# Editing a minibinder against a Marinoscillum Rieske domain-containing protein

The target is a Rieske domain-containing protein from Marinoscillum.

Target sequence: MKEEVILFQSISALDSVLKDRKIIQISYNEQKYALTRFGTRVFVFEPKCPHFDYPLVEASVNGACRVVCPWHGYQFDLSTGQELIDRCRPLSVQEATWNADGQLVTQL

Starting binder, 83 residues: NLPFYGRIRFTRMRETRRGLARDTYILTVLDRKVENGRIYFLIRIELYANGILIEGEDWISEEEYERLVQRLLDLFDDYEVEQ

Backbone model:
């Protein structure tokens, strides 16, 4: 069962760990996730590429808001998880949201 | 005038529904280099907060390091320089 978690208490806290279009890995309850930001939007996704399990912390995020796995160049849209031309299963990804208190929250 | 070598541990006590929680951010300088007359640091971060552990390493400029330290001083209540 997923539960609501506060990823960051403020945008300043986010800025202390994550630059735009960079990917970091986090651990929660012994489960690993990847995080990236696109401006003020933050996406939480599974840490390995759906195609061949390549670690996505080594991937890049392009200007079209897609994570690009360097192994075979597969691209996944961060808004939907869809691979560019449906060559594999979608990436499990969700967008965290900023609440009224300025905290970044998501369900994990 | 904070250290530009070694390790700094920042701590903050934060009120939650379950009482006080301690957030910890550890900033470590692992290496340094000079490129084009500018100093860069290889830093490691370790942030534990909200039940979440975040770890990362990056090369950042001396100016970026100074801005990061100032942000951490604003975000956290206390710090300790460790060797």

The structures and binding effects described here are all inferred by computation, and none is measured.

## Round 1: L53M, I54R, E64R, L68R

Together, L53M, I54R, E64R and L68R are expected to reduce affinity sharply relative to the starting design, which remains the reference. The variant has no reliable placement on the target. In the reference, binder Ile54 lies among target Phe8, Val17, Ile24 and Ile26, and binder Glu64 forms a salt bridge with target Lys19. Arginines would put charge into that hydrophobic patch and turn the salt bridge into a repulsion. Both are plausible causes, but neither is tested alone.

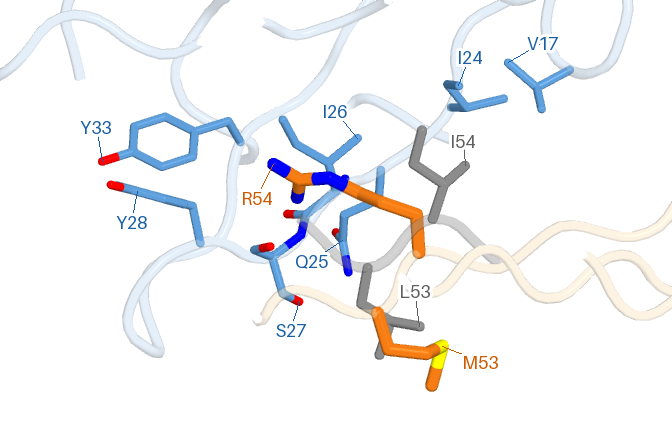
I54R and L53M overlaid on the reference pose near target Val17, Ile24, Ile26 and Ser27, with old side chains gray, new ones orange and target residues blue. Each close-up shows one of several predicted models, with close polar atoms joined by dashes; the text follows the consensus of the predictions, so the two can differ.

## Round 2: R14K, Y25W, L47F, L53W

With R14K, Y25W, L47F and L53W, predicted affinity falls far below that of the reference, and the set is dropped. Before the edits, binder Tyr25 hydrogen-bonds to the backbone of target Ser16 and joins binder Leu47 against target Val17, while binder Arg14 rests on target Gln9. Afterward, no dependable complex emerges. The larger rings at positions 25 and 47 may crowd the target helix, although the four effects cannot be separated.

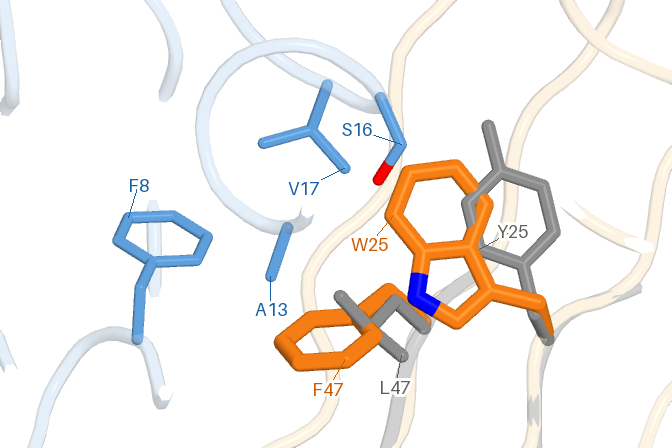
Y25W and L47F overlaid on the reference pose, beside target Phe8, Ala13, Ser16 and Val17.

## Round 3: I52M, E55D, E64R, L75M

The combination of I52M, E55D, E64R and L75M is expected to reduce affinity greatly, so the reference stands. Binder Ile52 normally fits against target Leu7, Ile26 and Tyr28, binder Glu55 grazes target Gln25, and binder Leu75 meets target Ser12. The new contacts are too uncertain to read. Flexible methionines may fit less snugly, and the charge reversal opposite target Lys19 is again a suspect.

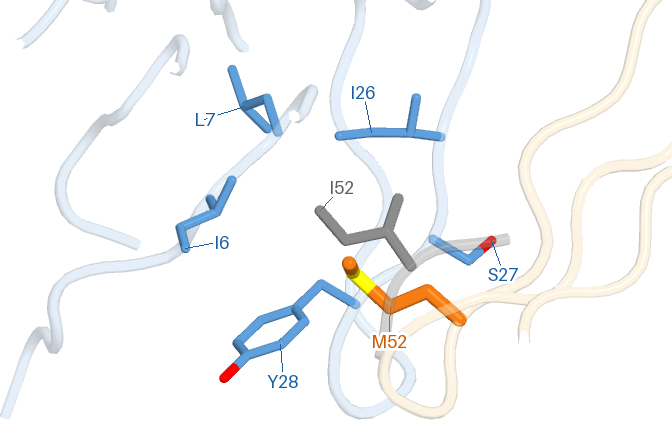
I52M superimposed on the reference pose, with target Leu7, Ile26 and Tyr28.

## Round 4: Y25E

On its own, Y25E brings a large expected loss of affinity and is not kept. Binder Tyr25 lies against target Ser16 and Val17 and hydrogen-bonds to the Ser16 backbone; with glutamate, the binder has no clear docking position. A likely reason is that a carboxylate offers neither the flat packing surface of a ring nor a hydroxyl to donate a hydrogen bond.

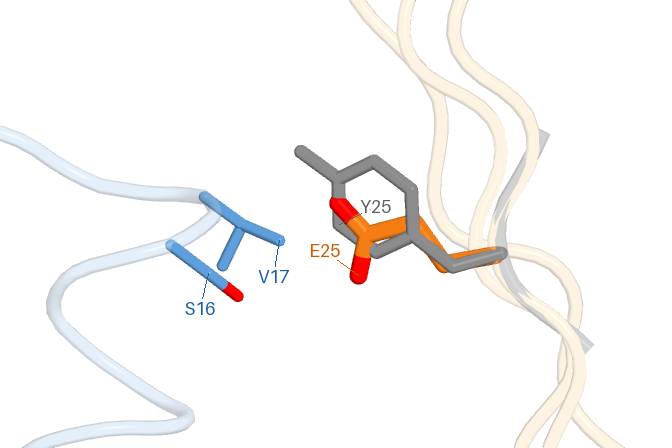
Y25E overlaid on the reference pose, next to target Ser16 and Val17.

## Round 5: I45V, L53F, I54V, L75V

I45V, L53F, I54V and L75V are jointly expected to reduce affinity by a wide margin, leaving the reference unchanged. The binding geometry becomes uncertain. Each valine shortens a binder side chain that reaches the target: Ile45 at target Val17, Ile54 in the patch around target Phe8, and Leu75 at target Ser12. Looser packing could explain the result, but no single edit can be blamed.

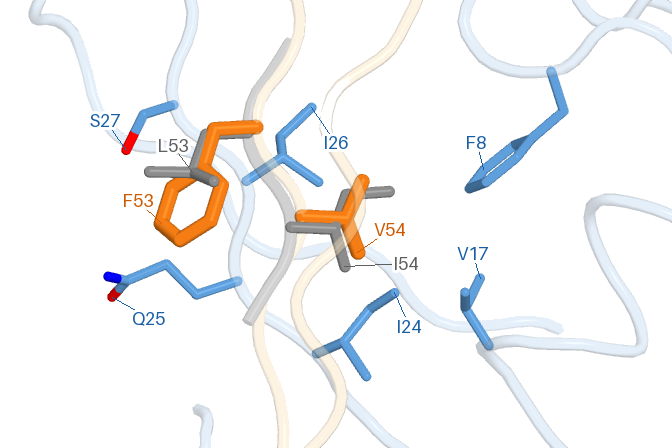
I54V and L53F with target Phe8, Val17, Ile24, Ile26 and Ser27.

## Round 6: I45L

Predicted affinity drops steeply with I45L, and the edit is set aside. Ile45, on the binder's third strand, contacts target Val17, whereas the leucine variant yields no trustworthy complex. The two side chains match in size and differ in branching, so shape or isoleucine's preference for strands may matter. The contacts alone do not explain so large an effect.

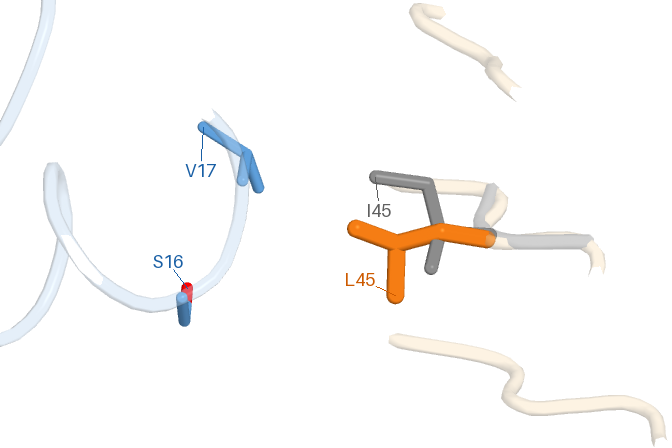
I45L laid onto the reference pose, near target Ser16 and Val17.

## Round 7: I52V

I52V is expected to reduce affinity severely, so the reference keeps isoleucine. On the binder's fourth strand, Ile52 reaches target Leu7, Ile26 and Tyr28. Valine preserves the branching but is a carbon shorter, and the variant cannot be placed reliably. This suggests that the hydrophobic site needs at least the reach of isoleucine.

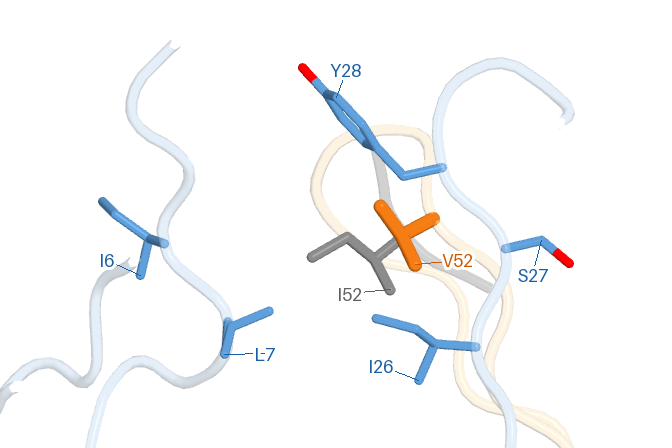
I52V overlaid on the reference pose, among target Leu7, Ile26 and Tyr28.

## Round 8: I45Y, L53V, E55F, L75Y

For I45Y, L53V, E55F and L75Y, the prediction is much weaker binding, and none is carried forward. Aromatic rings replace binder Ile45 beside target Val17, binder Glu55 near target Gln25 and binder Leu75 against target Ser12. Their bulk might hold the surfaces apart, but without a well-defined complex that remains a guess.

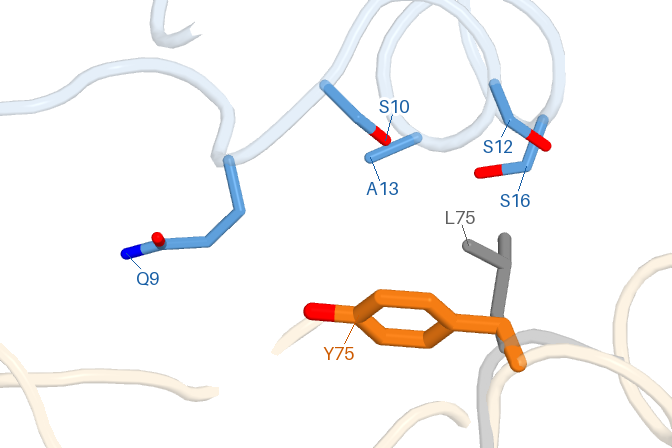
L75Y superimposed on the reference pose, near target Ser12, Ala13 and Ser16.

## Round 9: L53F

On its own, L53F is expected to enhance affinity greatly, and the variant becomes the reference. Binder Phe53 keeps the main-chain hydrogen bond that leucine makes with target Ser27. Elsewhere, binder Asn50 gains a hydrogen bond to the backbone of target Leu7, while binder Ile52 loses target Tyr28 and binder Ile54 loses target Val17.

These shifts do not readily account for the size of the gain; the ring may help steady the strand that pairs with the target. The same edit appears in round 5, which points to the accompanying valines as the trouble there.

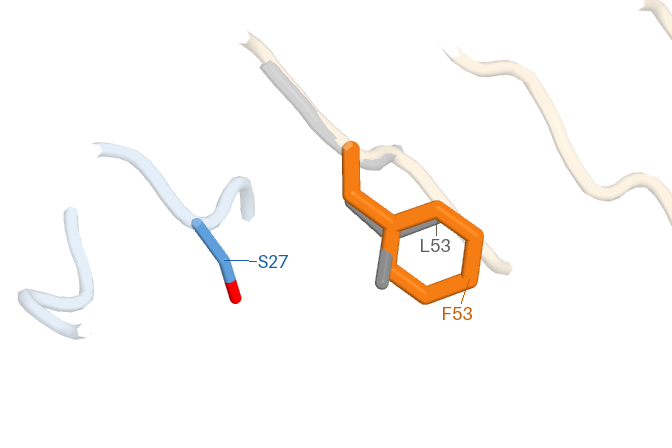
L53F beside target Ser27.

## Round 10: N50I

N50I is expected to reduce affinity, and the L53F design stays the reference. From a binder loop, Asn50 hydrogen-bonds to target Gln9 and the backbone of target Leu7. The isoleucine side chain can do neither and finds no lasting contact. Binder Gly51 gains a main-chain bond with target Asn29, and binder Ile52 trades target Ile26 for Tyr28, apparently without making up for the lost amide.

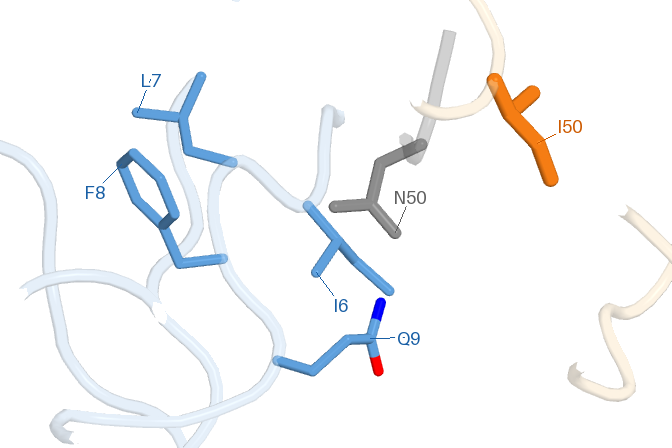
N50I with target Ile6, Leu7, Phe8 and Gln9.

## Round 11: R14H, Y25S, F53G, I60N

Combining R14H, Y25S, F53G and I60N lowers predicted affinity drastically, so the reference holds. No convincing bound arrangement remains. Serine removes the binder ring that covers target Ser16 and Val17, and glycine probably loosens the strand bonded to target Ser27. The edits at binder Arg14, against target Gln9, and binder Ile60, just within reach of target Lys19, may also contribute.

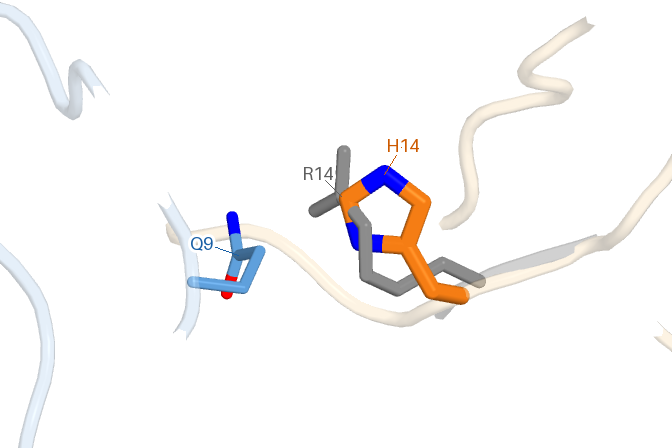
R14H overlaid on the reference pose, beside target Gln9.

## Round 12: Y25S, I54L, D58W, R71K

Y25S, I54L, D58W and R71K together are expected to reduce affinity heavily and are discarded. The variant's position on the target is unresolved. Besides removing binder Tyr25 and reshaping binder Ile54, the set takes away the charge with which binder Asp58 pairs with target Lys19. It also replaces binder Arg71, which bonds to target Ser12 and Asp15. Any of these could share in the loss.

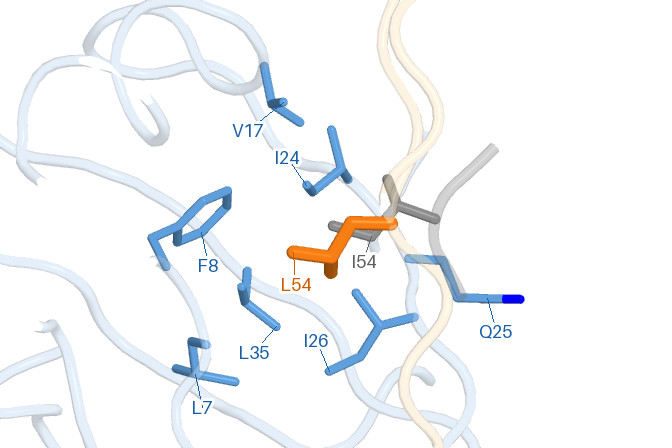
I54L among target Leu7, Phe8, Val17, Ile24, Ile26 and Leu35.

## Round 13: G51L

G51L leaves expected affinity essentially unchanged, and the reference retains glycine. In the binder loop, Gly51 only brushes target Ser27 and Tyr28, while leucine settles against Tyr28. The extra hydrophobic contact may be too peripheral to matter, or may be offset by the loss of glycine's backbone freedom.

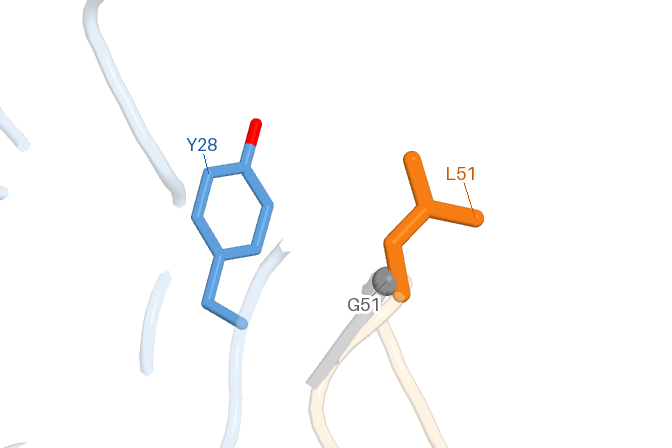
G51L next to target Tyr28.

## Round 14: I54F

I54F is expected to enhance affinity and joins L53F in the reference. Binder Ile54 touches target Phe8, Ile24 and Ile26; phenylalanine keeps these and extends to Leu7, Val17 and Leu35. The larger ring seems to fill the hydrophobic patch more completely.

Nearby, binder Ile52 regains target Tyr28, and binder Glu55 forms both main-chain and side-chain hydrogen bonds with target Gln25. Binder Asn50 gives up its bond to the backbone of target Leu7, and binder Leu75 loses contact with target Ala13.

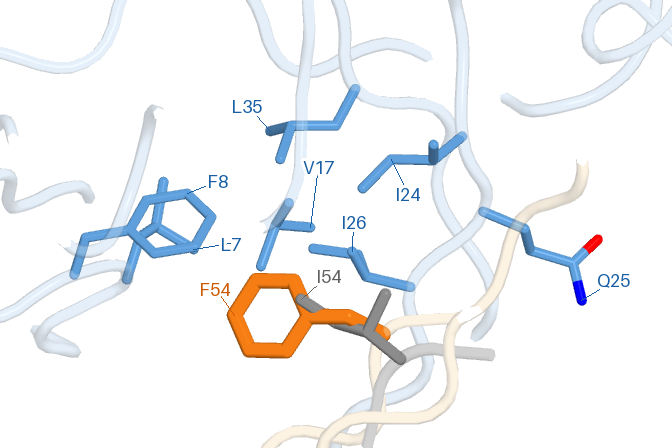
I54F among target Leu7, Phe8, Val17, Ile24, Ile26 and Leu35.

## Round 15: P3F, Y5R, G56A, R71L

With P3F, Y5R, G56A and R71L, predicted affinity rises, and all four enter the reference. Binder positions 3 and 5 have no persistent target contact before or after. Binder Ala56 rests against target Ile24, which glycine hardly reaches. Binder Leu71 still lies along target Asp15 and Ser16, without arginine's salt bridge to Asp15 or hydrogen bond to Ser12.

Binder Phe54 loses target Val17 and Ile24, and binder Asp58 loses its salt bridge to target Lys19. Alanine may help by adding packing and stiffening the strand, but its share of the gain is not isolated.

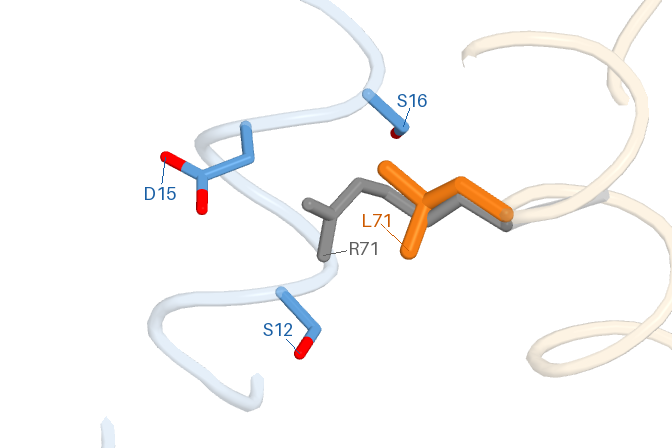
R71L with target Ser12, Asp15 and Ser16.

## Round 16: E55A

E55A is expected to reduce affinity sharply and is not adopted. In the reference, binder Glu55 lies alongside target Gln25 and hydrogen-bonds to it through both backbone and side chain. Alanine could in principle keep the backbone bond, yet the variant has no secure placement. The glutamate side chain therefore appears to help hold the paired strands together.

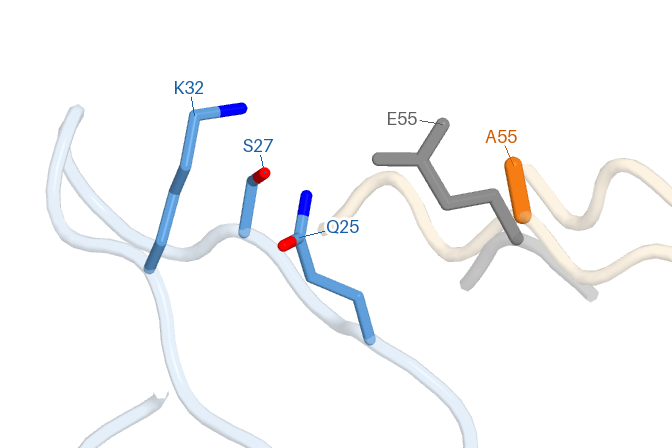
E55A laid onto the reference pose, near target Gln25, Ser27 and Lys32.

## Round 17: Y25G

After Y25G, expected affinity is far lower, so tyrosine stays. Glycine removes both the packing of binder Tyr25 against target Ser16 and its hydrogen bond to that residue's backbone, and no credible complex results. It may also destabilize the binder's second strand. As in round 4, the tyrosine seems hard to spare, even with the edits adopted since.

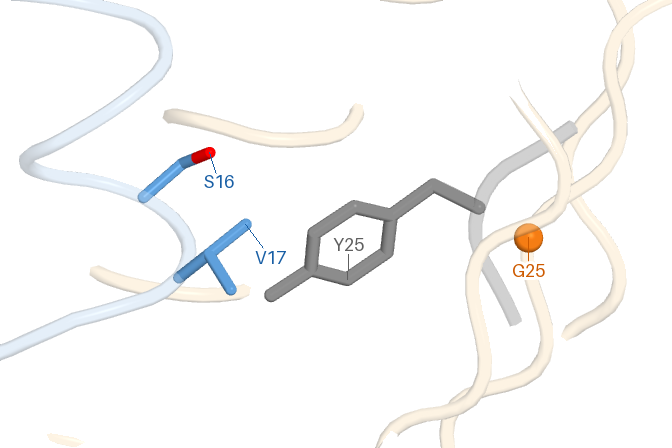
Y25G beside target Ser16 and Val17.

## Round 18: I45Q, I52F, F54I, A56D

As a set, I45Q, I52F, F54I and A56D are expected to reduce affinity, and the reference is retained. Binder Gln45 hydrogen-bonds to the backbone of target Val17, binder Phe52 adds target Leu108 to that position's contacts, and binder Asp56 forms a salt bridge with target Lys22. Binder Asp58 also pairs with target Lys19 again.

However, binder Ile54 loses target Leu7 and Leu35 while picking up Val17, and binder Glu55 loses its main-chain bond with target Gln25. Binder Tyr25 and Asn50 no longer nestle against target Ser16 and Ile6, respectively. Shallower packing and looser strand pairing may outweigh the new polar contacts, in line with round 14.

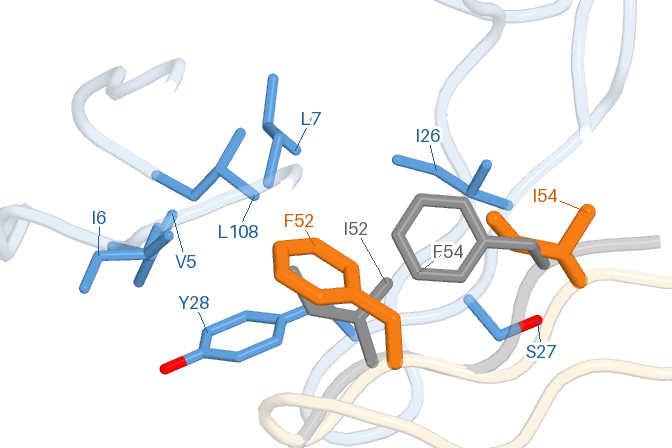
I52F and F54I with target Val5, Leu7, Ile26, Tyr28 and Leu108.

## The resulting design and what the target wants

The best design is the reference from round 15, carrying P3F, Y5R, L53F, I54F, G56A and R71L. It is expected to bind far more tightly than the starting design, and its interface is predicted with confidence.

Final sequence: NLFFRGRIRFTRMRETRRGLARDTYILTVLDRKVENGRIYFLIRIELYANGIFFEAEDWISEEEYERLVQLLLDLFDDYEVEQ

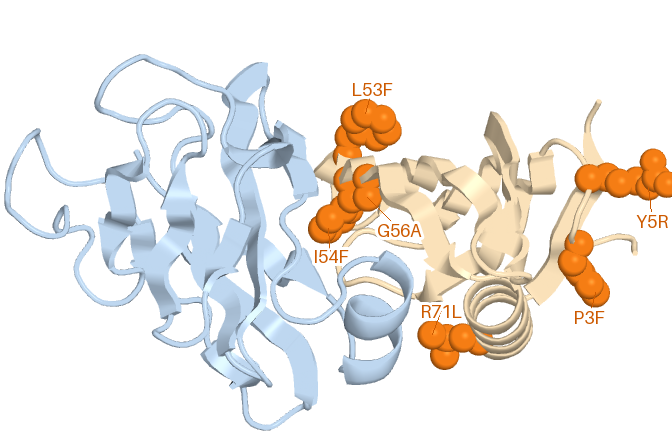
The whole final complex, with the target pale blue, the binder pale orange and side chains that differ from the start as orange spheres.

The predictions favor a binder strand that pairs with target Gln25 and Ser27 and presents hydrophobic side chains to the adjoining patch. Along that binder strand, they favor isoleucine at 52 against target Val5, Leu7, Ile26 and Tyr28, phenylalanine at 53, phenylalanine at 54 reaching target Phe8 and Leu35, and glutamate at 55 to bond with target Gln25. Alanine at binder position 56 and leucine at 71 are supported only as part of a group.

Around the strand, the predictions favor binder Tyr25 at target Ser16, the hydrogen-bonding binder Asn50 by target Gln9, and isoleucine over leucine at binder position 45. In the final model, acidic binder Asp58 and Glu64 pair with target Lys22 and Lys19, respectively, though neither is tested alone.

The predictions disfavor removing the ring at binder position 25, shortening 52 or 55, and swapping the amide at 50 for a hydrophobic group. On the weaker evidence of combined edits, they also disfavor positive charge in the hydrophobic patch or opposite target Lys19.